Engineer: The target is a DUF2336 domain-containing protein from Alphaproteobacteria: MLLGDLIARFDDEAVASETLLRLGDLRLVAAMRAGAEETGLTLGAYARVIIRHYADTAPDDEWTQLMGLLSRAEDPGAACLMRAFAYTLAEEPKEAR

The starting binder is a nanobody: EVQLVESGGGVVQPGGSLRLSCAASGFTISDYSMAWYRQAAGIERELIASIFRSGLIIYVDSVKGRFTISRDNSENTMYLQMNSLRAEDTGLYYCARREGLFAPYTYWGQGTLVTVSS

Computed backbone of the complex, before any changes:
Amino acid sequence: MLLGDLIARFDDEAVASETLLRLGDLRLVAAMRAGAEETGLTLGAYARVIIRHYADTAPDDEWTQLMGLLSRAEDPGAACLMRAFAYTLAEEPKEAR
Amino acid sequence: EVQLVESGGGVVQPGGSLRLSCAASGFTISDYSMAWYRQAAGIERELIASIFRSGLIIYVDSVKGRFTISRDNSENTMYLQMNSLRAEDTGLYYCARREGLFAPYTYWGQGTLVTVSS
């Protein structure tokens, strides 16, 4: 429900750009823009693909973390987007021990 | 040592199909974001398809509906199924592994040549 509302927001590229900039994580925003440009997608389309993937695949412990973030956030929509993008775009290798 | 070895390239007629393989060693492919790139003569290397560590797959428009990226974790191999090939698909195809957000792809194979000609 919340993610569906956020996905609809990205139909308008000006709204998408403003929404992403309000997140305040310039490295993440730059990564989003670079990825969209490299793939030939609009920024809005790229964001929607990422958010849809997050909604479809995030495990239970991720949802628990998300709910905690949203309960503390001044802007729950921005917090949700931040988390979805960080989760989906994170490229941290697992350490082999 | 990390290695990526591409194979499966060849000469095909327009409309034909090829499946490229990227055999990985020295790491587990599901732990990293990976991609296929191609380089035609006189053009910079360009992204074709990405598969993120999260499982997200993204294609560039010129190959959507014709190419399919996948990986087989049991064989530690990434694939690119290429259907409905066109002359413009001719080029050297590389697989690559990304180290992190904003990081350039750090490991590349030697490439496999695809030639689409009538």

Where do they meet?

Analyst: On the target's helices and a loop running from A90 to R97. In the binder's CDR2, L56 lies against target V49, I50, H53 and T88, and I58 against T39, Y46 and V49. CDR3 covers target R27, A31 and L89, CDR1 meets the loop, and the framework reaches E38 and T39. Numbering is sequential along each chain, not by an antibody scheme. All structures and binding changes here are predictions, not measurements.

Engineer: Explain what mutating the binder from L to F at position 56 and I to V at position 58 does to binding.

Analyst: It impairs predicted binding, so the starting design remains the current lead. Both original side chains rest on the target around V49, and the variant has no reliable pose. That surface may be sensitive to shape as well as hydrophobicity.

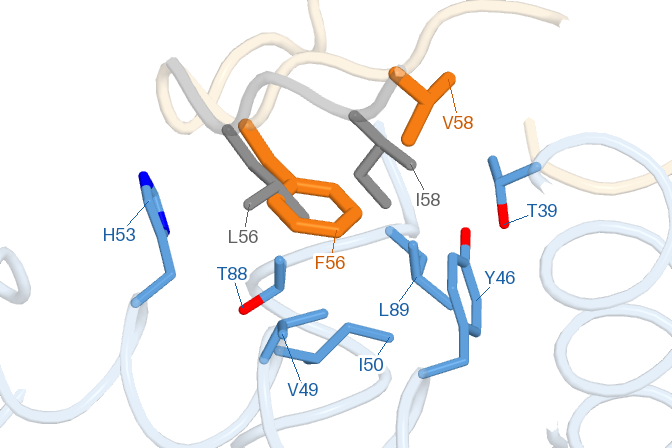
L to F at position 56 and I to V at position 58 near target Y46, V49 and H53, with old side chains gray, new ones orange and target residues blue. Dashes in these pictures mark polar contacts in a single prediction; the text goes by what most predictions agree on, which may be fewer bonds.

Engineer: Rate L to N at position 56 with F to Y at position 102 as positive, negative or null for affinity.

Analyst: Strongly negative, by prediction. The binder cannot be placed with confidence. Polar asparagine probably suits leucine's hydrophobic patch poorly, though this design does not separate the mutations.

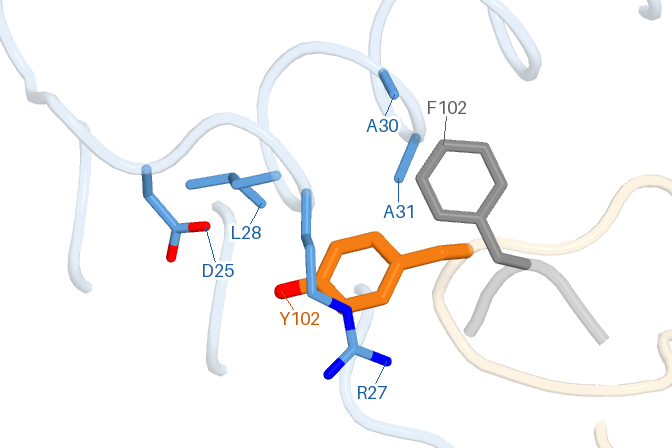
F to Y at position 102, near target R27, L28 and A31.

Engineer: Is the variant with S to V at position 54 and L to G at position 101 predicted to bind more strongly?

Analyst: Yes, it is expected to bind far more strongly, and becomes the current lead. Binder S54 hydrogen-bonds to target H53 and the T88 backbone; valine instead packs against H53, Y87 and T88. Glycine gives up leucine's packing on target A31 and L89, while binder F102 gains L89. Binder R53 trades a hydrogen bond to the target's E92 backbone for one to Y87's. Nonpolar packing and a more flexible CDR3 may both help.

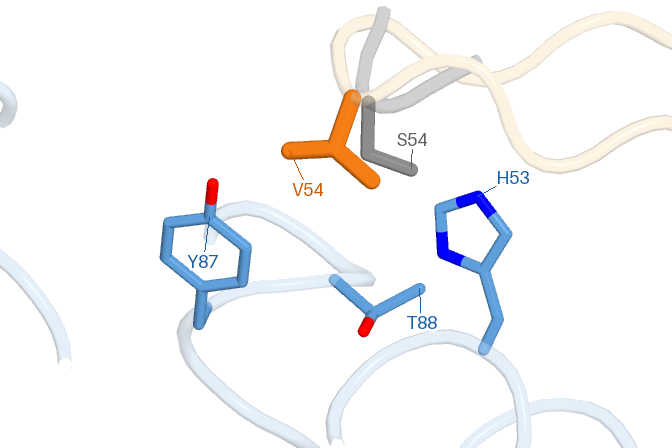
S to V at position 54, near target H53, Y87 and T88.

Engineer: What do G to S at position 100 and F to Y at position 102 do to binding?

Analyst: They enhance modelled binding, and both are kept. Glycine only grazes target A90, whereas serine rests against A90 and E91. Tyrosine retains phenylalanine's contacts with target R27, L28 and L89 and adds A31 and A90. The broader coverage plausibly explains the gain.

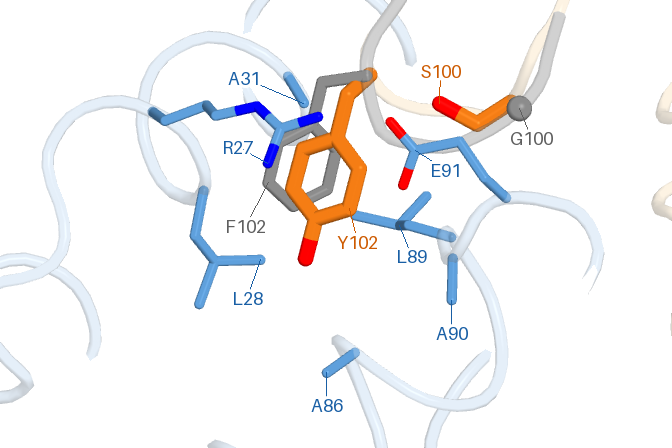
G to S at position 100 and F to Y at position 102, near target R27, A31, L89 and E91.

Engineer: Rate G to K at position 55 with S to R at position 100.

Analyst: Strongly negative for predicted affinity. Lysine, like glycine, hardly reaches target H53. Arginine contacts target E92 and P93 in place of serine's A90 and E91, and binder G101 loses its backbone hydrogen bond to target L89. The long side chain may displace CDR3, despite a charge that complements the acidic loop.

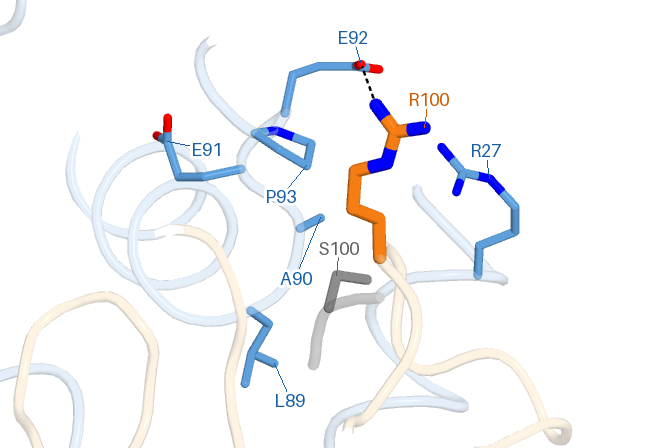
S to R at position 100, near target A90, E91, E92 and P93.

Engineer: Should D to W at position 31 with S to D at position 33 bind more strongly?

Analyst: Yes, computed binding is stronger, and this becomes the current lead. Binder D31 puts a negative charge beside target E92. Tryptophan removes that charge and lies against E92 and R97. Position 33 has no lasting contact before or after, so tryptophan is the likelier contributor, though it is not isolated. The gain comes despite binder Y102 losing target L28 and A90, and binder F52 losing L89.

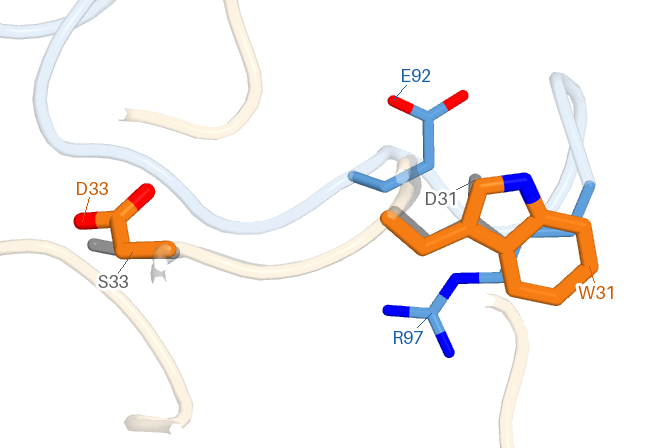
D to W at position 31 and S to D at position 33, with target E92 and R97.

Engineer: Explain the effect of W to R at position 31 and Y to M at position 105.

Analyst: They impair predicted binding. Arginine merely brushes the target loop where tryptophan packs, and methionine loses tyrosine's faint contact with target E38. Binder G101's backbone bond also goes. A positive charge seems no substitute for the broad ring.

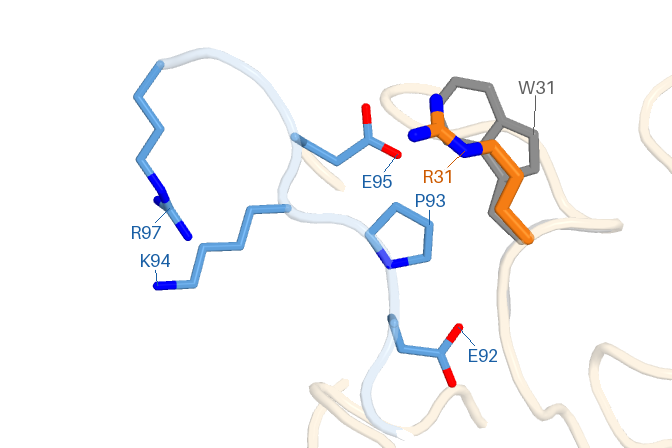
W to R at position 31, near target E92, P93, E95 and R97.

Engineer: How do you rate Y to E at position 102 with Y to F at position 105?

Analyst: Strongly negative in the prediction. Binder Y102 covers target R27, A31 and L89, while glutamate leaves that patch and just skims A34. Position 105 has little contact to lose, so replacing the ring at 102 with a charge is probably the greater cost.

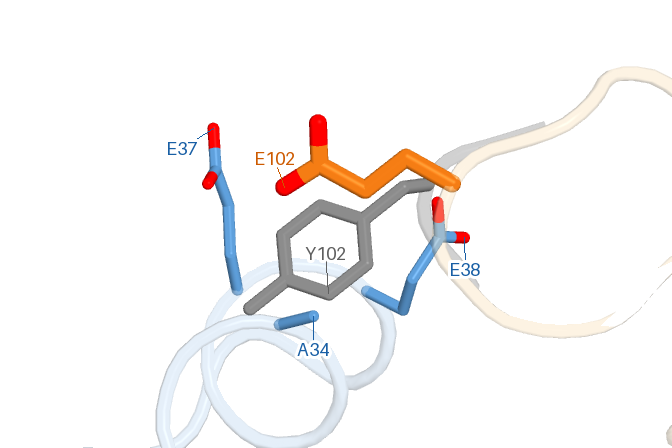
Y to E at position 102 near target A34, E37 and E38, with the old binder overlaid on the new pose.

Engineer: Is F to H at position 52 with E to D at position 99 predicted to bind more strongly?

Analyst: No, it is expected to bind far more weakly. In the current lead, binder F52 touches target T88 and binder E99 sits near target E91; the variant has no dependable pose. Histidine makes a packing residue more polar, while aspartate preserves the potentially repulsive charge. Either could be responsible.

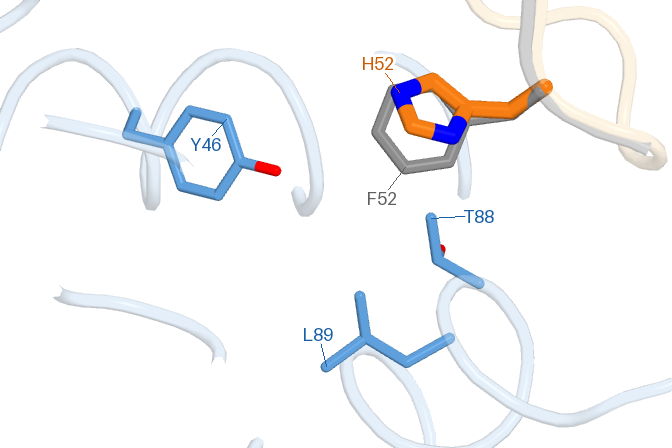
F to H at position 52, overlaid on the earlier pose near target Y46, T88 and L89.

Engineer: What happens to binding with Y to R at position 32 and S to A at position 100?

Analyst: Modelled binding falls sharply. Tyrosine scarcely meets target R97, and arginine forms a salt bridge with E92. But alanine loses serine's contact with target E91, and the binder sits differently. One new salt bridge apparently cannot make up for the rearrangement.

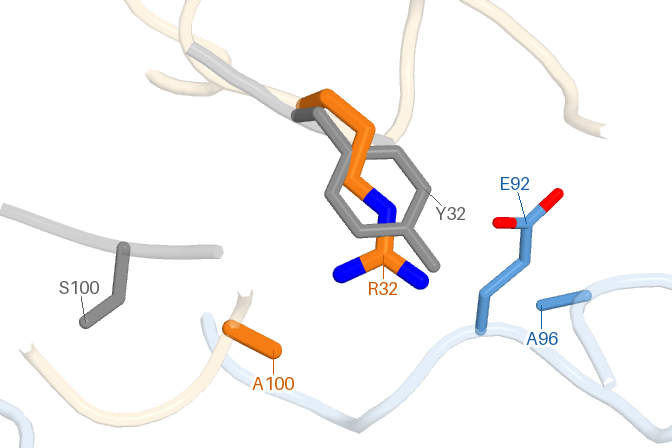
Y to R at position 32 and S to A at position 100 with target E92 and A96, the old binder overlaid on the new pose.

Engineer: Rate G to K at position 55 with Y to R at position 105.

Analyst: Strongly negative for computed affinity. The original residues only graze target H53 and E38, respectively, and the variant's placement is uncertain. The contacts do not explain this loss.

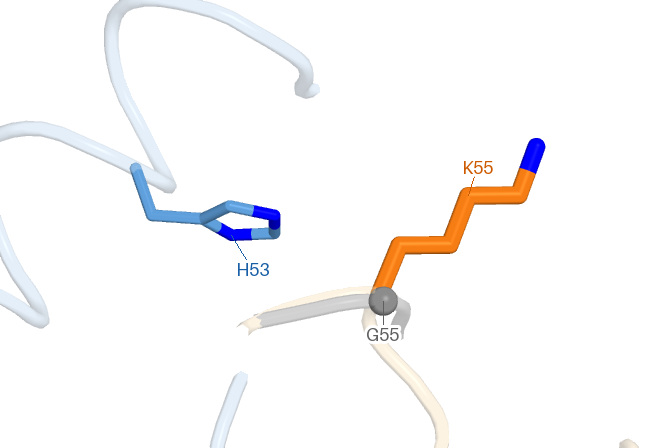
G to K at position 55, overlaid on the earlier pose near target H53.

Engineer: Is stronger binding expected from L to Q at position 56 with E to N at position 99?

Analyst: No, predicted binding is far weaker, and no trustworthy pose emerges. Asparagine removes a like charge near target E91, but glutamine puts a polar amide where leucine meets target V49, I50 and H53. Losing that hydrophobic fit may outweigh any electrostatic relief.

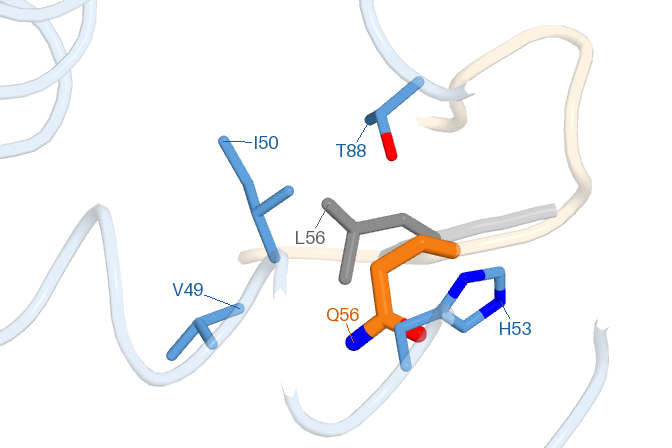
L to Q at position 56, overlaid on the earlier pose near target V49, I50 and H53.

Engineer: Explain what G to L at position 55 and Y to D at position 102 do.

Analyst: They greatly impair modelled binding and leave the pose unresolved. Aspartate is short and charged, an unlikely replacement for a ring against target A31 and L89. Leucine may also restrict a CDR2 backbone shape that glycine allows.

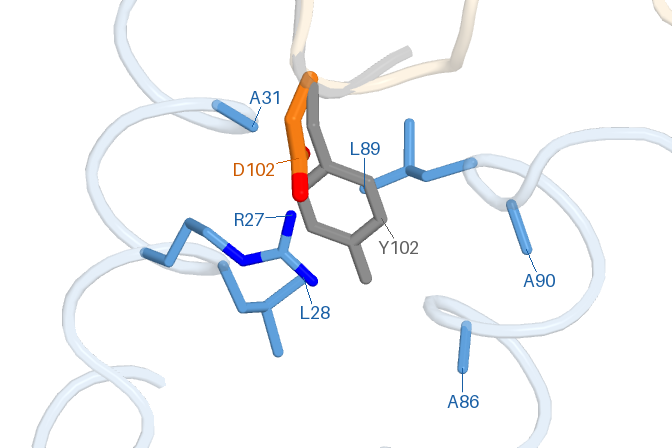
Y to D at position 102, overlaid on the earlier pose near target R27, A31 and L89.

Engineer: Positive, negative or null: R to N at position 53 with G to F at position 101?

Analyst: Negative, by prediction. Binder R53 hydrogen-bonds to the target backbone at Y87 and A90 and forms a salt bridge with E92, whereas asparagine hardly reaches the loop. Phenylalanine gains packing on target A31, M32, Y46 and L89 but lacks glycine's backbone bond to L89. The added packing seems not to repay the lost polar bonds.

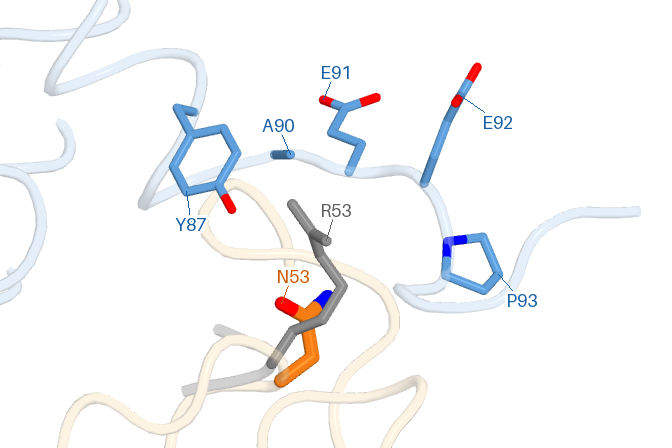
R to N at position 53, near target Y87, A90 and E92.

Engineer: Is L to T at position 56 with Y to R at position 102 predicted to bind more strongly?

Analyst: No, computed binding is far weaker, with no convincing pose. Threonine offers less nonpolar surface than leucine to target V49 and I50, and arginine would replace the ring beside target R27 with a like charge. Both patches may suffer.

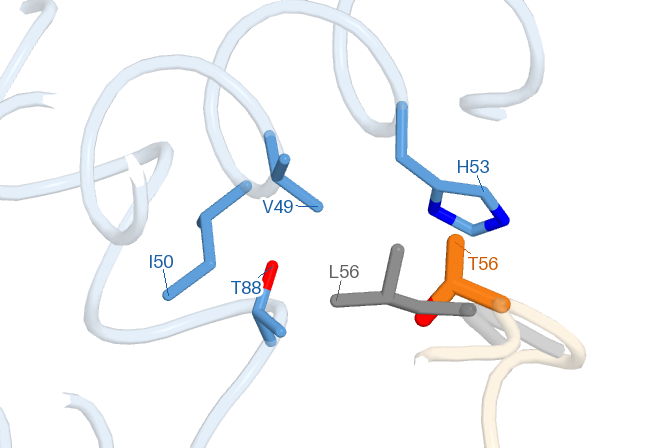
L to T at position 56, overlaid on the earlier pose near target V49, I50 and H53.

Engineer: What do G to F at position 55 and Y to D at position 102 do to binding?

Analyst: They severely impair predicted binding, and the binder's position is uncertain. Aspartate again removes the ring that covers target R27, A31 and L89. Bulk at binder position 55 may add to the harm, but its share is unknown.

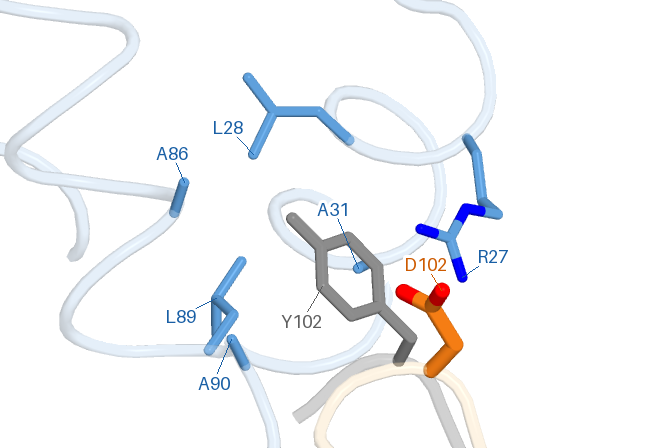
Y to D at position 102, overlaid on the earlier pose beside target R27, L28, A31 and L89.

Engineer: Which design is best overall?

Analyst: The current lead, with a confidently modelled interface and far stronger predicted binding than the start: EVQLVESGGGVVQPGGSLRLSCAASGFTISWYDMAWYRQAAGIERELIASIFRVGLIIYVDSVKGRFTISRDNSENTMYLQMNSLRAEDTGLYYCARRESGYAPYTYWGQGTLVTVSS

It carries D to W at position 31, S to D at 33, S to V at 54, G to S at 100, L to G at 101 and F to Y at 102.

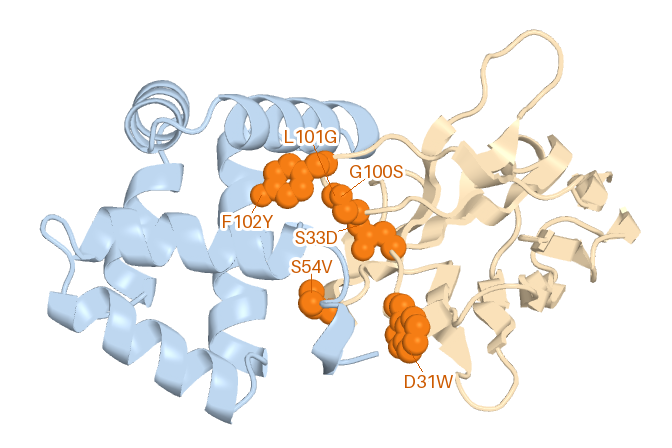
The final complex, with the target pale blue, the binder pale orange and side chains that differ from the start as orange spheres.

Engineer: What does this target want from a binder?

Analyst: The predictions favor nonpolar CDR2 side chains on the helices: V54 against target Y87 and T88, L56 against V49, I50 and H53, and I58 against T39, Y46 and V49. The binder's framework Y37, L47 and V60 cover target E38 and T39. At the acidic loop, they favor binder R53 for its backbone hydrogen bonds and salt bridge, and a broad ring at 31 against target E92 and R97. In CDR3, they favor small residues at 100 and 101, preserving the backbone bond to target L89, and tyrosine at 102 over target R27, A31 and L89.

Because the mutations come in pairs, these individual preferences are inferences. The predictions argue against polar residues or phenylalanine at binder position 56, a charge at 102, large side chains at 55, and adding arginines simply because the target loop is acidic.